# Swaps in an antibody Fv against the transcriptional repressor SdpR

Target, SdpR from Synergistota (possibly one domain of it): MIDDTQMKKTAILKGLAHPVRMSIVEELATREMCVCDIAEMFHFDRTTISKHLALMKSLGILEDRREGLNVYYSLRMECLAQLLSCVERVVLGEDPGLFPAGCDCDSREARR

Starting Fv: VH: QITLKESGPTLVKPTQTLTLTCTVSGFSLYLNQVNWIRQPPGKALEWLGVIALFNRKYYNAAFMSRLTITKDNSKNQVVLTMNNMDPVDTATYYCAWPPLGKKGWTFAYWGQGTLVTVSS VL: DIQMTQSPSSLSASVGDRVTITCKASQDIRKDLAWYQQKPGKAPKLLIYDADTRYTGVPDRFSGSGYGTDFTFTISSLQPEDIATYFCQQYKSRSPTFGQGTKLEIK

The two are predicted to dock like this:
Amino acid sequence: MIDDTQMKKTAILKGLAHPVRMSIVEELATREMCVCDIAEMFHFDRTTISKHLALMKSLGILEDRREGLNVYYSLRMECLAQLLSCVERVVLGEDPGLFPAGCDCDSREARR
Amino acid sequence: QITLKESGPTLVKPTQTLTLTCTVSGFSLYLNQVNWIRQPPGKALEWLGVIALFNRKYYNAAFMSRLTITKDNSKNQVVLTMNNMDPVDTATYYCAWPPLGKKGWTFAYWGQGTLVTVSS
Amino acid sequence: DIQMTQSPSSLSASVGDRVTITCKASQDIRKDLAWYQQKPGKAPKLLIYDADTRYTGVPDRFSGSGYGTDFTFTISSLQPEDIATYFCQQYKSRSPTFGQGTKLEIK
């Protein structure tokens, strides 16, 4: 059954389905960053980066705050770090047989 | 309970390679960064580098030519390797963890530190 | 690199005194500044982050202020257990740097 919840979940995953946006989420999993630092890190013009950030903010993936003339972005959906870690382990050939807990979504010692 | 502990203490001769292991507990290396910071006797702390989520590594430019940070997520270990040691590299070496993600690189948890002495 | 300069390099004060330490950044770091306490033979302990926010469990007598390049750390009423060296640290750049420290002693 396709309902409003399925549509919303799909929109969030489509928001991640871009190499630049995925890389931004991964950096922001560590710390918040201002728009200028994000643009510098990814070697894109600020207009391109701002469009990616605005899209992810509109989906609730990111949140922002203003401090003086600077806008800082941070990861609002922190659980996405766990999801992307799981996907990365599969891509690198670290399947659940090689990693007994598989995708560990618990934040304790065993979390992967 | 969150802990970090550096191996050592270590005596190294000039030109040799330093290897330090930080063993962590209470958080997952898959989803958390670990930093290496040193303090020469009587001098300021110096940040050396970090191994972060998604195996991302960032090094202090002054050290990056001879510094490698690696990790083993399943063993909860982070390894610092520094080539071509010199007496000026004598310091207490710490591993540290900043749990406050979006609040930047503020180091709330530290290991006890390990003395590395570089002399003939 | 962003240079962090502390003053004074050492100071002595009596129990109950108000103690003030300053930290100056070589360029604008907004409020991306932390303060640490380090006792002899021990690792640093985080006291203040974002220039003015106390870390969890840090007593009220410790406070910080500042924005841009000039920052102040204050102990409102010095206690005997506050004997330590205090450091500032910037985290505006991707290469954090630390002040040289201020050694605090009790008269």

The site combined target helices carrying E26, E27, M41 and the A81 to R89 stretch, a loop with R31 and E32, and strands carrying E63, R65, E67 and Y72. Numbering is sequential along each chain rather than by an antibody scheme. Binder residues are marked heavy-chain or light-chain, and all others belong to the target.

All structures and binding effects here were computed, not measured. Each mutant was built on and compared with the parent, meaning the best design up to that point.

Mutant 1. With heavy-chain L53→I and Y58→W, predicted binding suffered. In the parent's CDR-H2, the leucine had grazed target A29 and T30, and the tyrosine had hydrogen-bonded to E27. Isoleucine branches closer to the backbone, and tryptophan is bulkier and lacks the hydroxyl, so either may have fitted poorly. The mutant could not be placed reliably on the target, leaving the cause open.

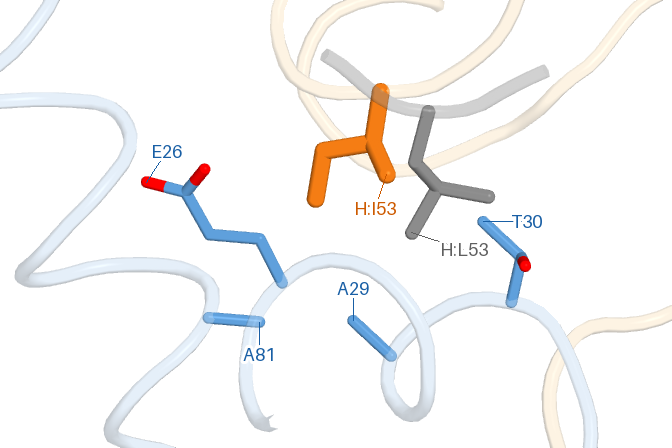
Heavy-chain L53→I near target E26, A29, T30 and A81, with the old side chain gray, the new one orange and target residues blue. These views use one predicted model apiece and draw its polar contacts as dashes; a bond that most other predictions lack is treated as absent in the text.

Mutant 2. Heavy-chain F27→Y and Y58→F: modelled binding deteriorated sharply versus the parent. The CDR-H1 phenylalanine had made no lasting target contact, whereas the second swap removed the hydroxyl available to target E27. That loss was a plausible contributor, but with two swaps and no dependable model of the complex, it could not be singled out.

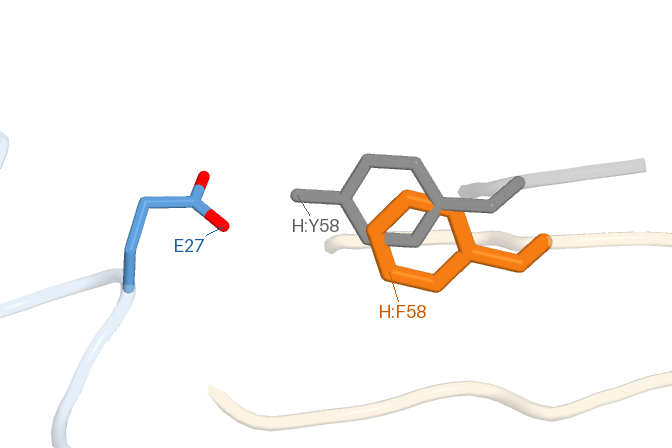
Heavy-chain Y58→F beside target E27.

Mutant 3. The takeaway for heavy-chain Y30→I with light-chain R30→Y was that predicted binding held steady. In CDR-H1, isoleucine kept the tyrosine's contact with target R89 but not F99. In CDR-L1, arginine had touched N70 and hydrogen-bonded to Y72; the new tyrosine lay against E67 instead. The binder shifted, and light-chain K31 lost its E67 contact. Gains and losses may have cancelled, and neither swap was kept.

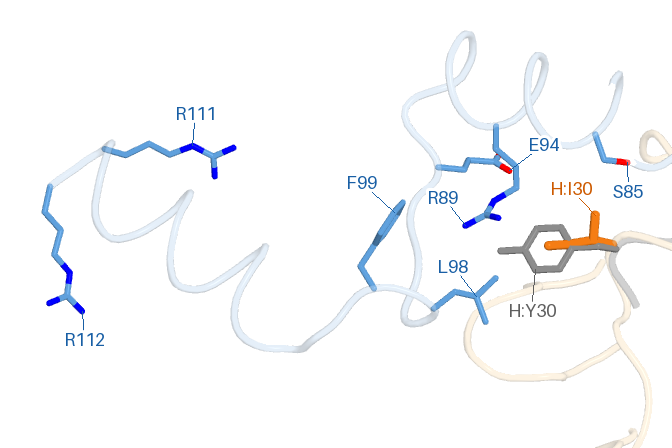
Heavy-chain Y30→I near target S85, R89, E94 and F99.

Mutant 4. Carrying heavy-chain G26→N and L31→Y plus light-chain K31→R, the binder was predicted to bind less well than the parent. The CDR-H1 leucine had nestled against target A81, Q82 and R111, where tyrosine may have been too large. The glycine had no stable contact, and the CDR-L1 swap retained a positive charge that had sat near target R65. No trustworthy structure emerged to separate these effects.

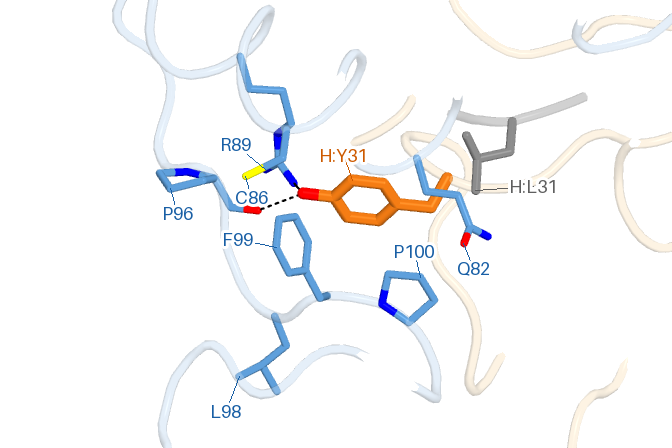
Heavy-chain L31→Y among target Q82, C86, R89 and F99.

Mutant 5. When heavy-chain G26→R and Y58→R were introduced, the modelled complex was about as tight as before, and the parent stayed. The CDR-H1 arginine brushed target G102, C103 and D104, while the CDR-H2 arginine only skimmed E27. The tyrosine's hydrogen bond to E27 thus seemed dispensable here, which argued against its loss being the whole explanation for mutant 2.

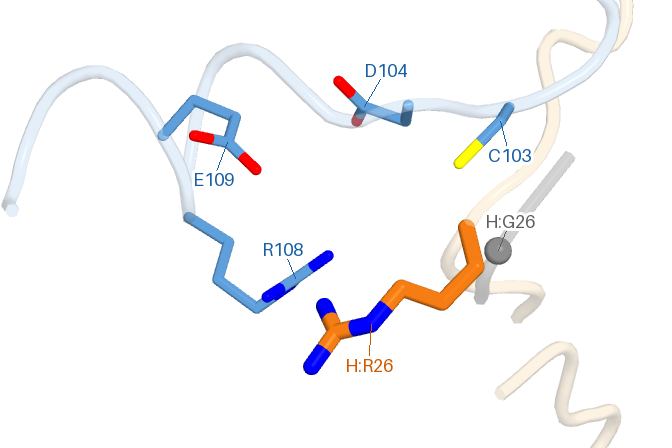
Heavy-chain G26→R with target C103, D104, R108 and E109.

Mutant 6. For predicted binding, heavy-chain Y30→I, Y58→H and W105→N were together neutral, and they were not kept. With the binder repositioned, isoleucine only grazed target S85 and R89, histidine made no lasting contact, and the CDR-H3 asparagine scarcely reached R31, against which tryptophan had rested. The contacts did not explain why this thinner interface cost nothing.

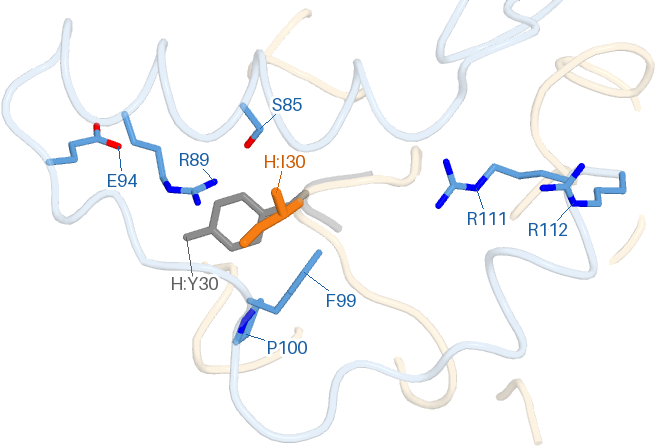
Heavy-chain Y30→I with target S85, R89, F99 and P100.

Mutant 7. In the case of heavy-chain Y30→D and L31→Q, computed binding suffered. These CDR-H1 neighbours had covered target R89 and F99, and A81, Q82 and R111, respectively. Aspartate might in principle pair with R89, but no reliable arrangement was found. Making both side chains more polar probably sacrificed useful nonpolar contact.

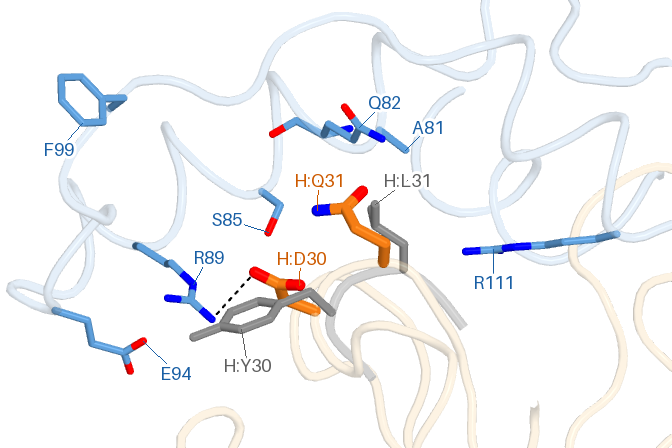
Heavy-chain Y30→D and L31→Q near target A81, Q82, R89 and F99.

Mutant 8. Heavy-chain G26→Y and F54→R: predicted binding fell far below the parent's. The CDR-H2 phenylalanine had sat among target E26, A81, L84, S85 and E88. Although two of those are acidic, a flexible, charged arginine was probably a poor substitute for a ring lying on alanine and leucine. The mutant's placement was uncertain, and an effect of replacing the glycine could not be excluded.

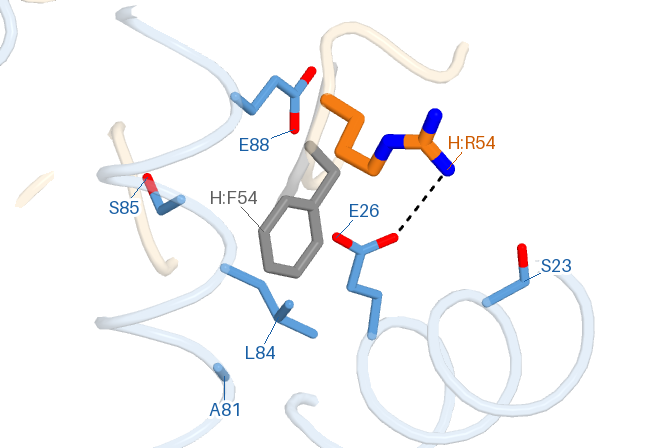
Heavy-chain F54→R among target E26, A81, L84, S85 and E88.

Mutant 9. The upshot of heavy-chain Y30→I, Y58→H and W105→T was that expected binding deteriorated. The replaced rings had contacted target R89 and F99, E27, and R31, and no credible geometry showed what remained. The sole difference from mutant 6 was threonine instead of asparagine at heavy-chain 105. That position therefore mattered in this background, perhaps through the shape of CDR-H3.

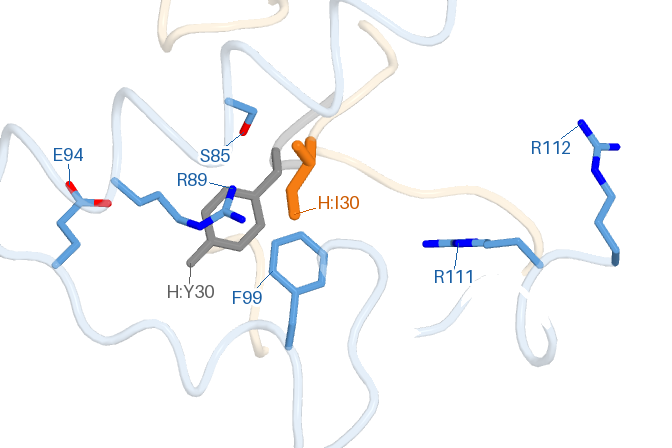
Heavy-chain Y30→I beside target R89, E94, F99 and R111.

Mutant 10. Carrying heavy-chain Y58→H with light-chain R30→Y and R94→L, the binder improved in predicted binding and became the parent. The CDR-L3 arginine had formed a salt bridge with target E27 but sat close to the positive R31. Leucine instead lay against R31, M33 and D37, plausibly relieving repulsion while adding nonpolar contact. Histidine kept a hydrogen bond to E27 and touched M41, and the new tyrosine rested on E67.

As the binder shifted, heavy-chain R56 gained a hydrogen bond to S23 and packing against S23 and E27, while heavy-chain K102 left E32 and light-chain K31 left E67. The histidine and tyrosine had both appeared in neutral mutants, which hinted at the leucine, but no mutant isolated it.

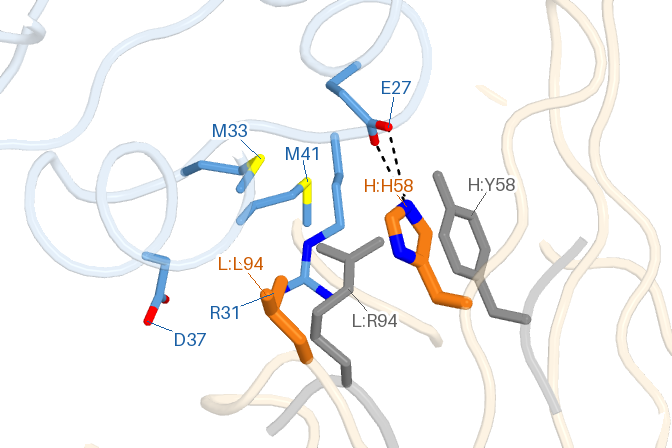
Light-chain R94→L and heavy-chain Y58→H with target E27, R31, M33, D37 and M41.

Mutant 11. When heavy-chain R56→Y and light-chain L94→N were introduced, the predicted complex was much weaker. The CDR-H2 arginine had formed salt bridges with both target E26 and E27, which tyrosine cannot do, and had hydrogen-bonded to S23. Asparagine also took away the leucine's greasy surface beside M33. Either loss could have mattered, and the mutant had no well-defined binding mode.

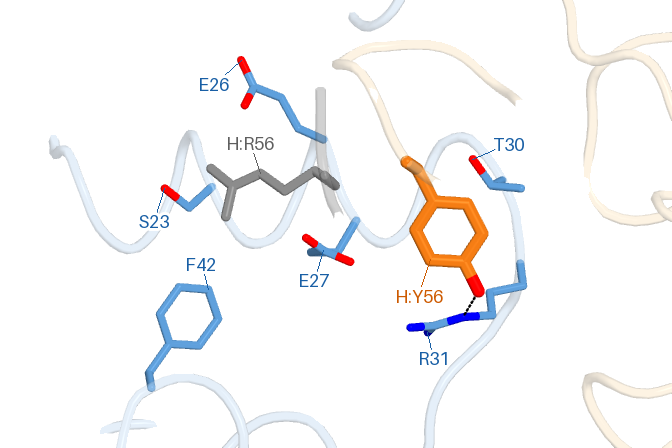
Heavy-chain R56→Y near target S23, E26, E27 and T30.

Mutant 12. For modelled binding, heavy-chain Y30→F with L31→S was strongly detrimental. In the current parent, the tyrosine lay on target R89 and hydrogen-bonded to E94, and the leucine touched Q82. Phenylalanine kept only R89, and serine held no contact. The binder moved, and light-chain S93 gained a backbone hydrogen bond to R31, apparently too little to offset the CDR-H1 losses.

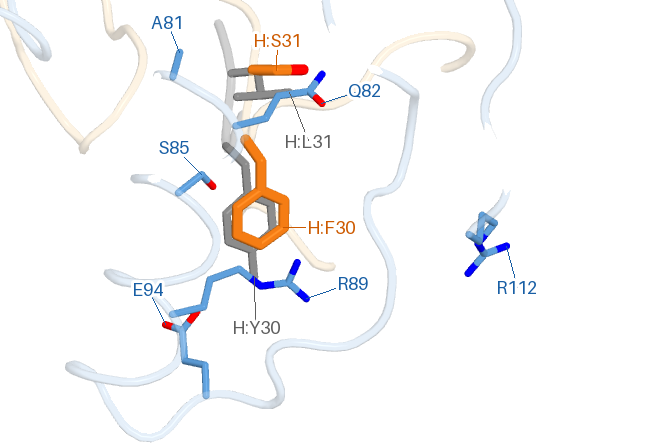
Heavy-chain Y30→F and L31→S near target Q82, S85, R89 and E94.

Mutant 13. With heavy-chain Y30→A and light-chain Y30→R, predicted binding suffered. Alanine reached neither target R89 nor E94. The restored CDR-L1 arginine touched Y72 and formed a salt bridge with E67, but it approached the positive R65, and light-chain K92 lost its own bridge to E67. Light-chain D32 no longer sat by the like-charged E67, yet the overall exchange seemed to be one salt bridge for another, minus a CDR-H1 contact.

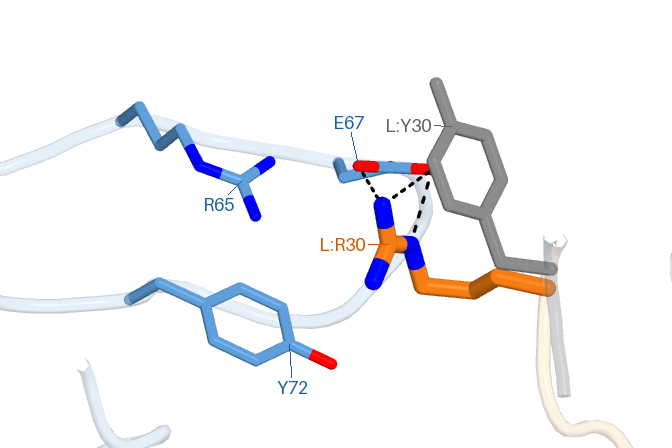
Light-chain Y30→R with target R65, E67 and Y72.

Mutant 14. Heavy-chain L53→H, F54→H and K103→H: computed binding deteriorated severely versus the parent. The leucine had only grazed target A29, T30 and A81, and the CDR-H3 lysine had no regular partner. Suspicion fell on the phenylalanine's replacement, since a smaller, polar ring should suit A81 and L84 less well. Three simultaneous swaps and an unsettled structure left that unproven.

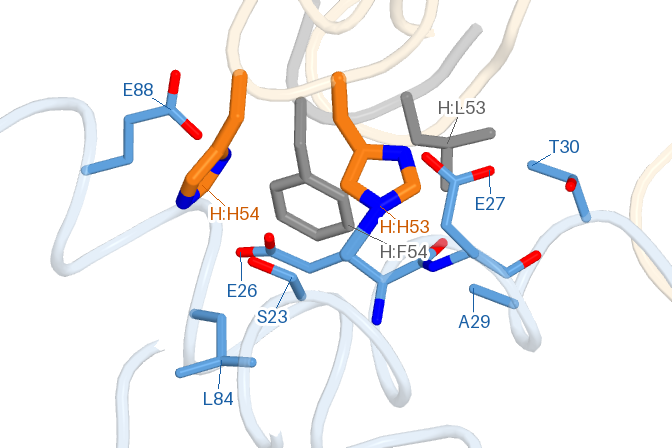
Heavy-chain L53→H and F54→H near target E26, A29, T30, L84 and E88.

Mutant 15. The takeaway for heavy-chain Y30→W with W105→P was that predicted binding improved greatly, and both swaps entered the parent. The new tryptophan spread across target R89 and E94, replacing a hydrogen bond with broad ring contact. Proline scarcely touched R31, where the old tryptophan had rested, but the binder resettled. Heavy-chain K102 gained a backbone-to-backbone hydrogen bond with E32, and light-chain Y91 a backbone hydrogen bond to R31. Light-chain D32 exchanged one acidic neighbour, E67, for another, E32. Proline may have stiffened CDR-H3 or made room for the target loop, though neither swap was tested alone.

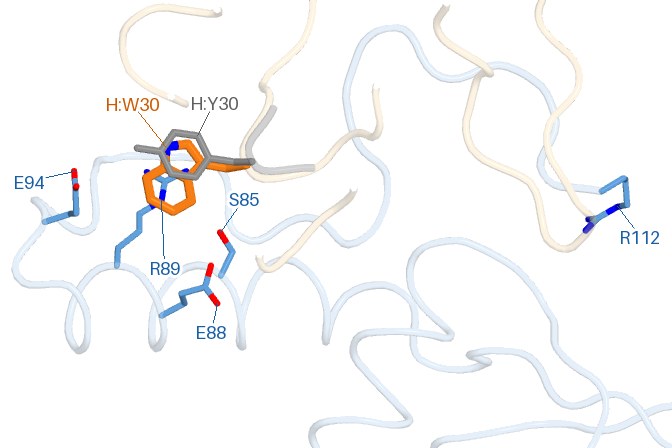
Heavy-chain Y30→W beside target S85, E88, R89 and E94.

Mutant 16. Carrying heavy-chain W30→A, F54→G and K102→R, the binder was heavily impaired in expected binding. Two swaps stripped away the rings covering target R89 and E94 and the patch around L84. The third kept the charge that had paired with E63 but changed its shape. Lost aromatic packing seemed the likelier cause, although the complex was too uncertain to show it.

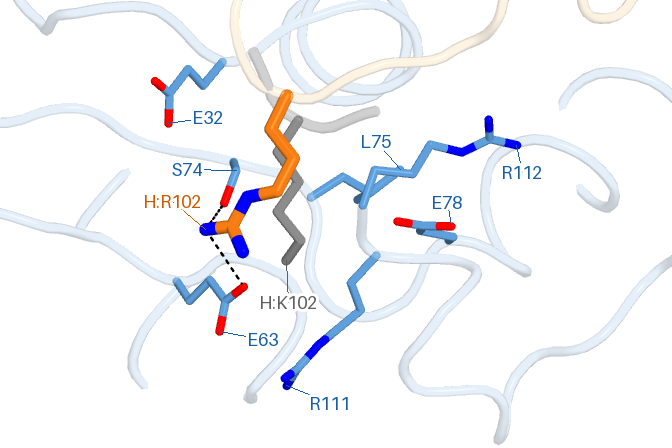
Heavy-chain K102→R near target E32, E63, S74 and L75.

Mutant 17. When heavy-chain W97→R and K103→R were introduced, the modelled complex was far weaker. The lysine had sat near target R65; its replacement lay on A29 and T30 and hydrogen-bonded to the A29 backbone. However, the binder shifted, heavy-chain K102 lost its bonds to E32 and E63, and light-chain K92 lost its backbone bond to R31. Neither residue at heavy-chain 97 held a target contact, so any harm there was presumably indirect, through the base of CDR-H3.

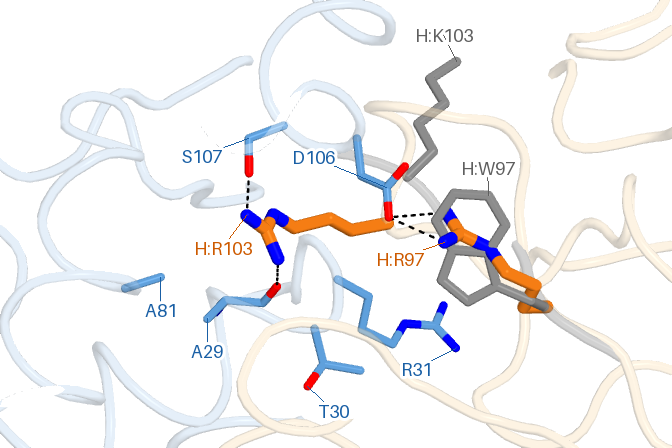
Heavy-chain W97→R and K103→R with target A29, T30 and R31, the old binder overlaid on the new pose.

The best design was mutant 15, carrying heavy-chain Y30→W, Y58→H and W105→P and light-chain R30→Y and R94→L. It was predicted to bind far better than the start, with moderate confidence in its interface.

Final Fv: VH: QITLKESGPTLVKPTQTLTLTCTVSGFSLWLNQVNWIRQPPGKALEWLGVIALFNRKHYNAAFMSRLTITKDNSKNQVVLTMNNMDPVDTATYYCAWPPLGKKGPTFAYWGQGTLVTVSS VL: DIQMTQSPSSLSASVGDRVTITCKASQDIYKDLAWYQQKPGKAPKLLIYDADTRYTGVPDRFSGSGYGTDFTFTISSLQPEDIATYFCQQYKSLSPTFGQGTKLEIK

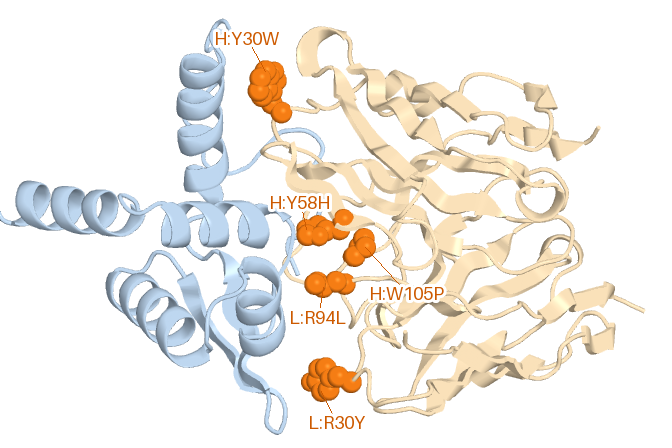
The final complex, with the target pale blue, the binder pale orange and side chains that differ from the start as orange spheres.

The predictions favored nonpolar coverage of the target's A81 to E94 stretch: a broad aromatic at heavy-chain 30 over R89 and E94, leucine at heavy-chain 31 against Q82, and phenylalanine at heavy-chain 54 on A81 and L84. They favored positive residues with acidic partners, namely heavy-chain R56 with E26 and E27, heavy-chain K102 with E63, and light-chain K92 with E67. Histidine at heavy-chain 58 suited E27, and tyrosine at light-chain 30 sat against E67. Around target R31 and E32, the preferred design combined an uncharged leucine at light-chain 94, a compact proline at heavy-chain 105, and backbone hydrogen bonds from heavy-chain 102 and light-chain 91 to 93.

The predictions disfavored mutants that replaced heavy-chain L31, F54, R56 or W97, put alanine or aspartate at heavy-chain 30, or put phenylalanine or tryptophan at heavy-chain 58. Arginine close to target R31 or R65 also looked worth avoiding, even where it formed a salt bridge. Because every mutant combined swaps, these preferences were firmer for combinations than for single residues.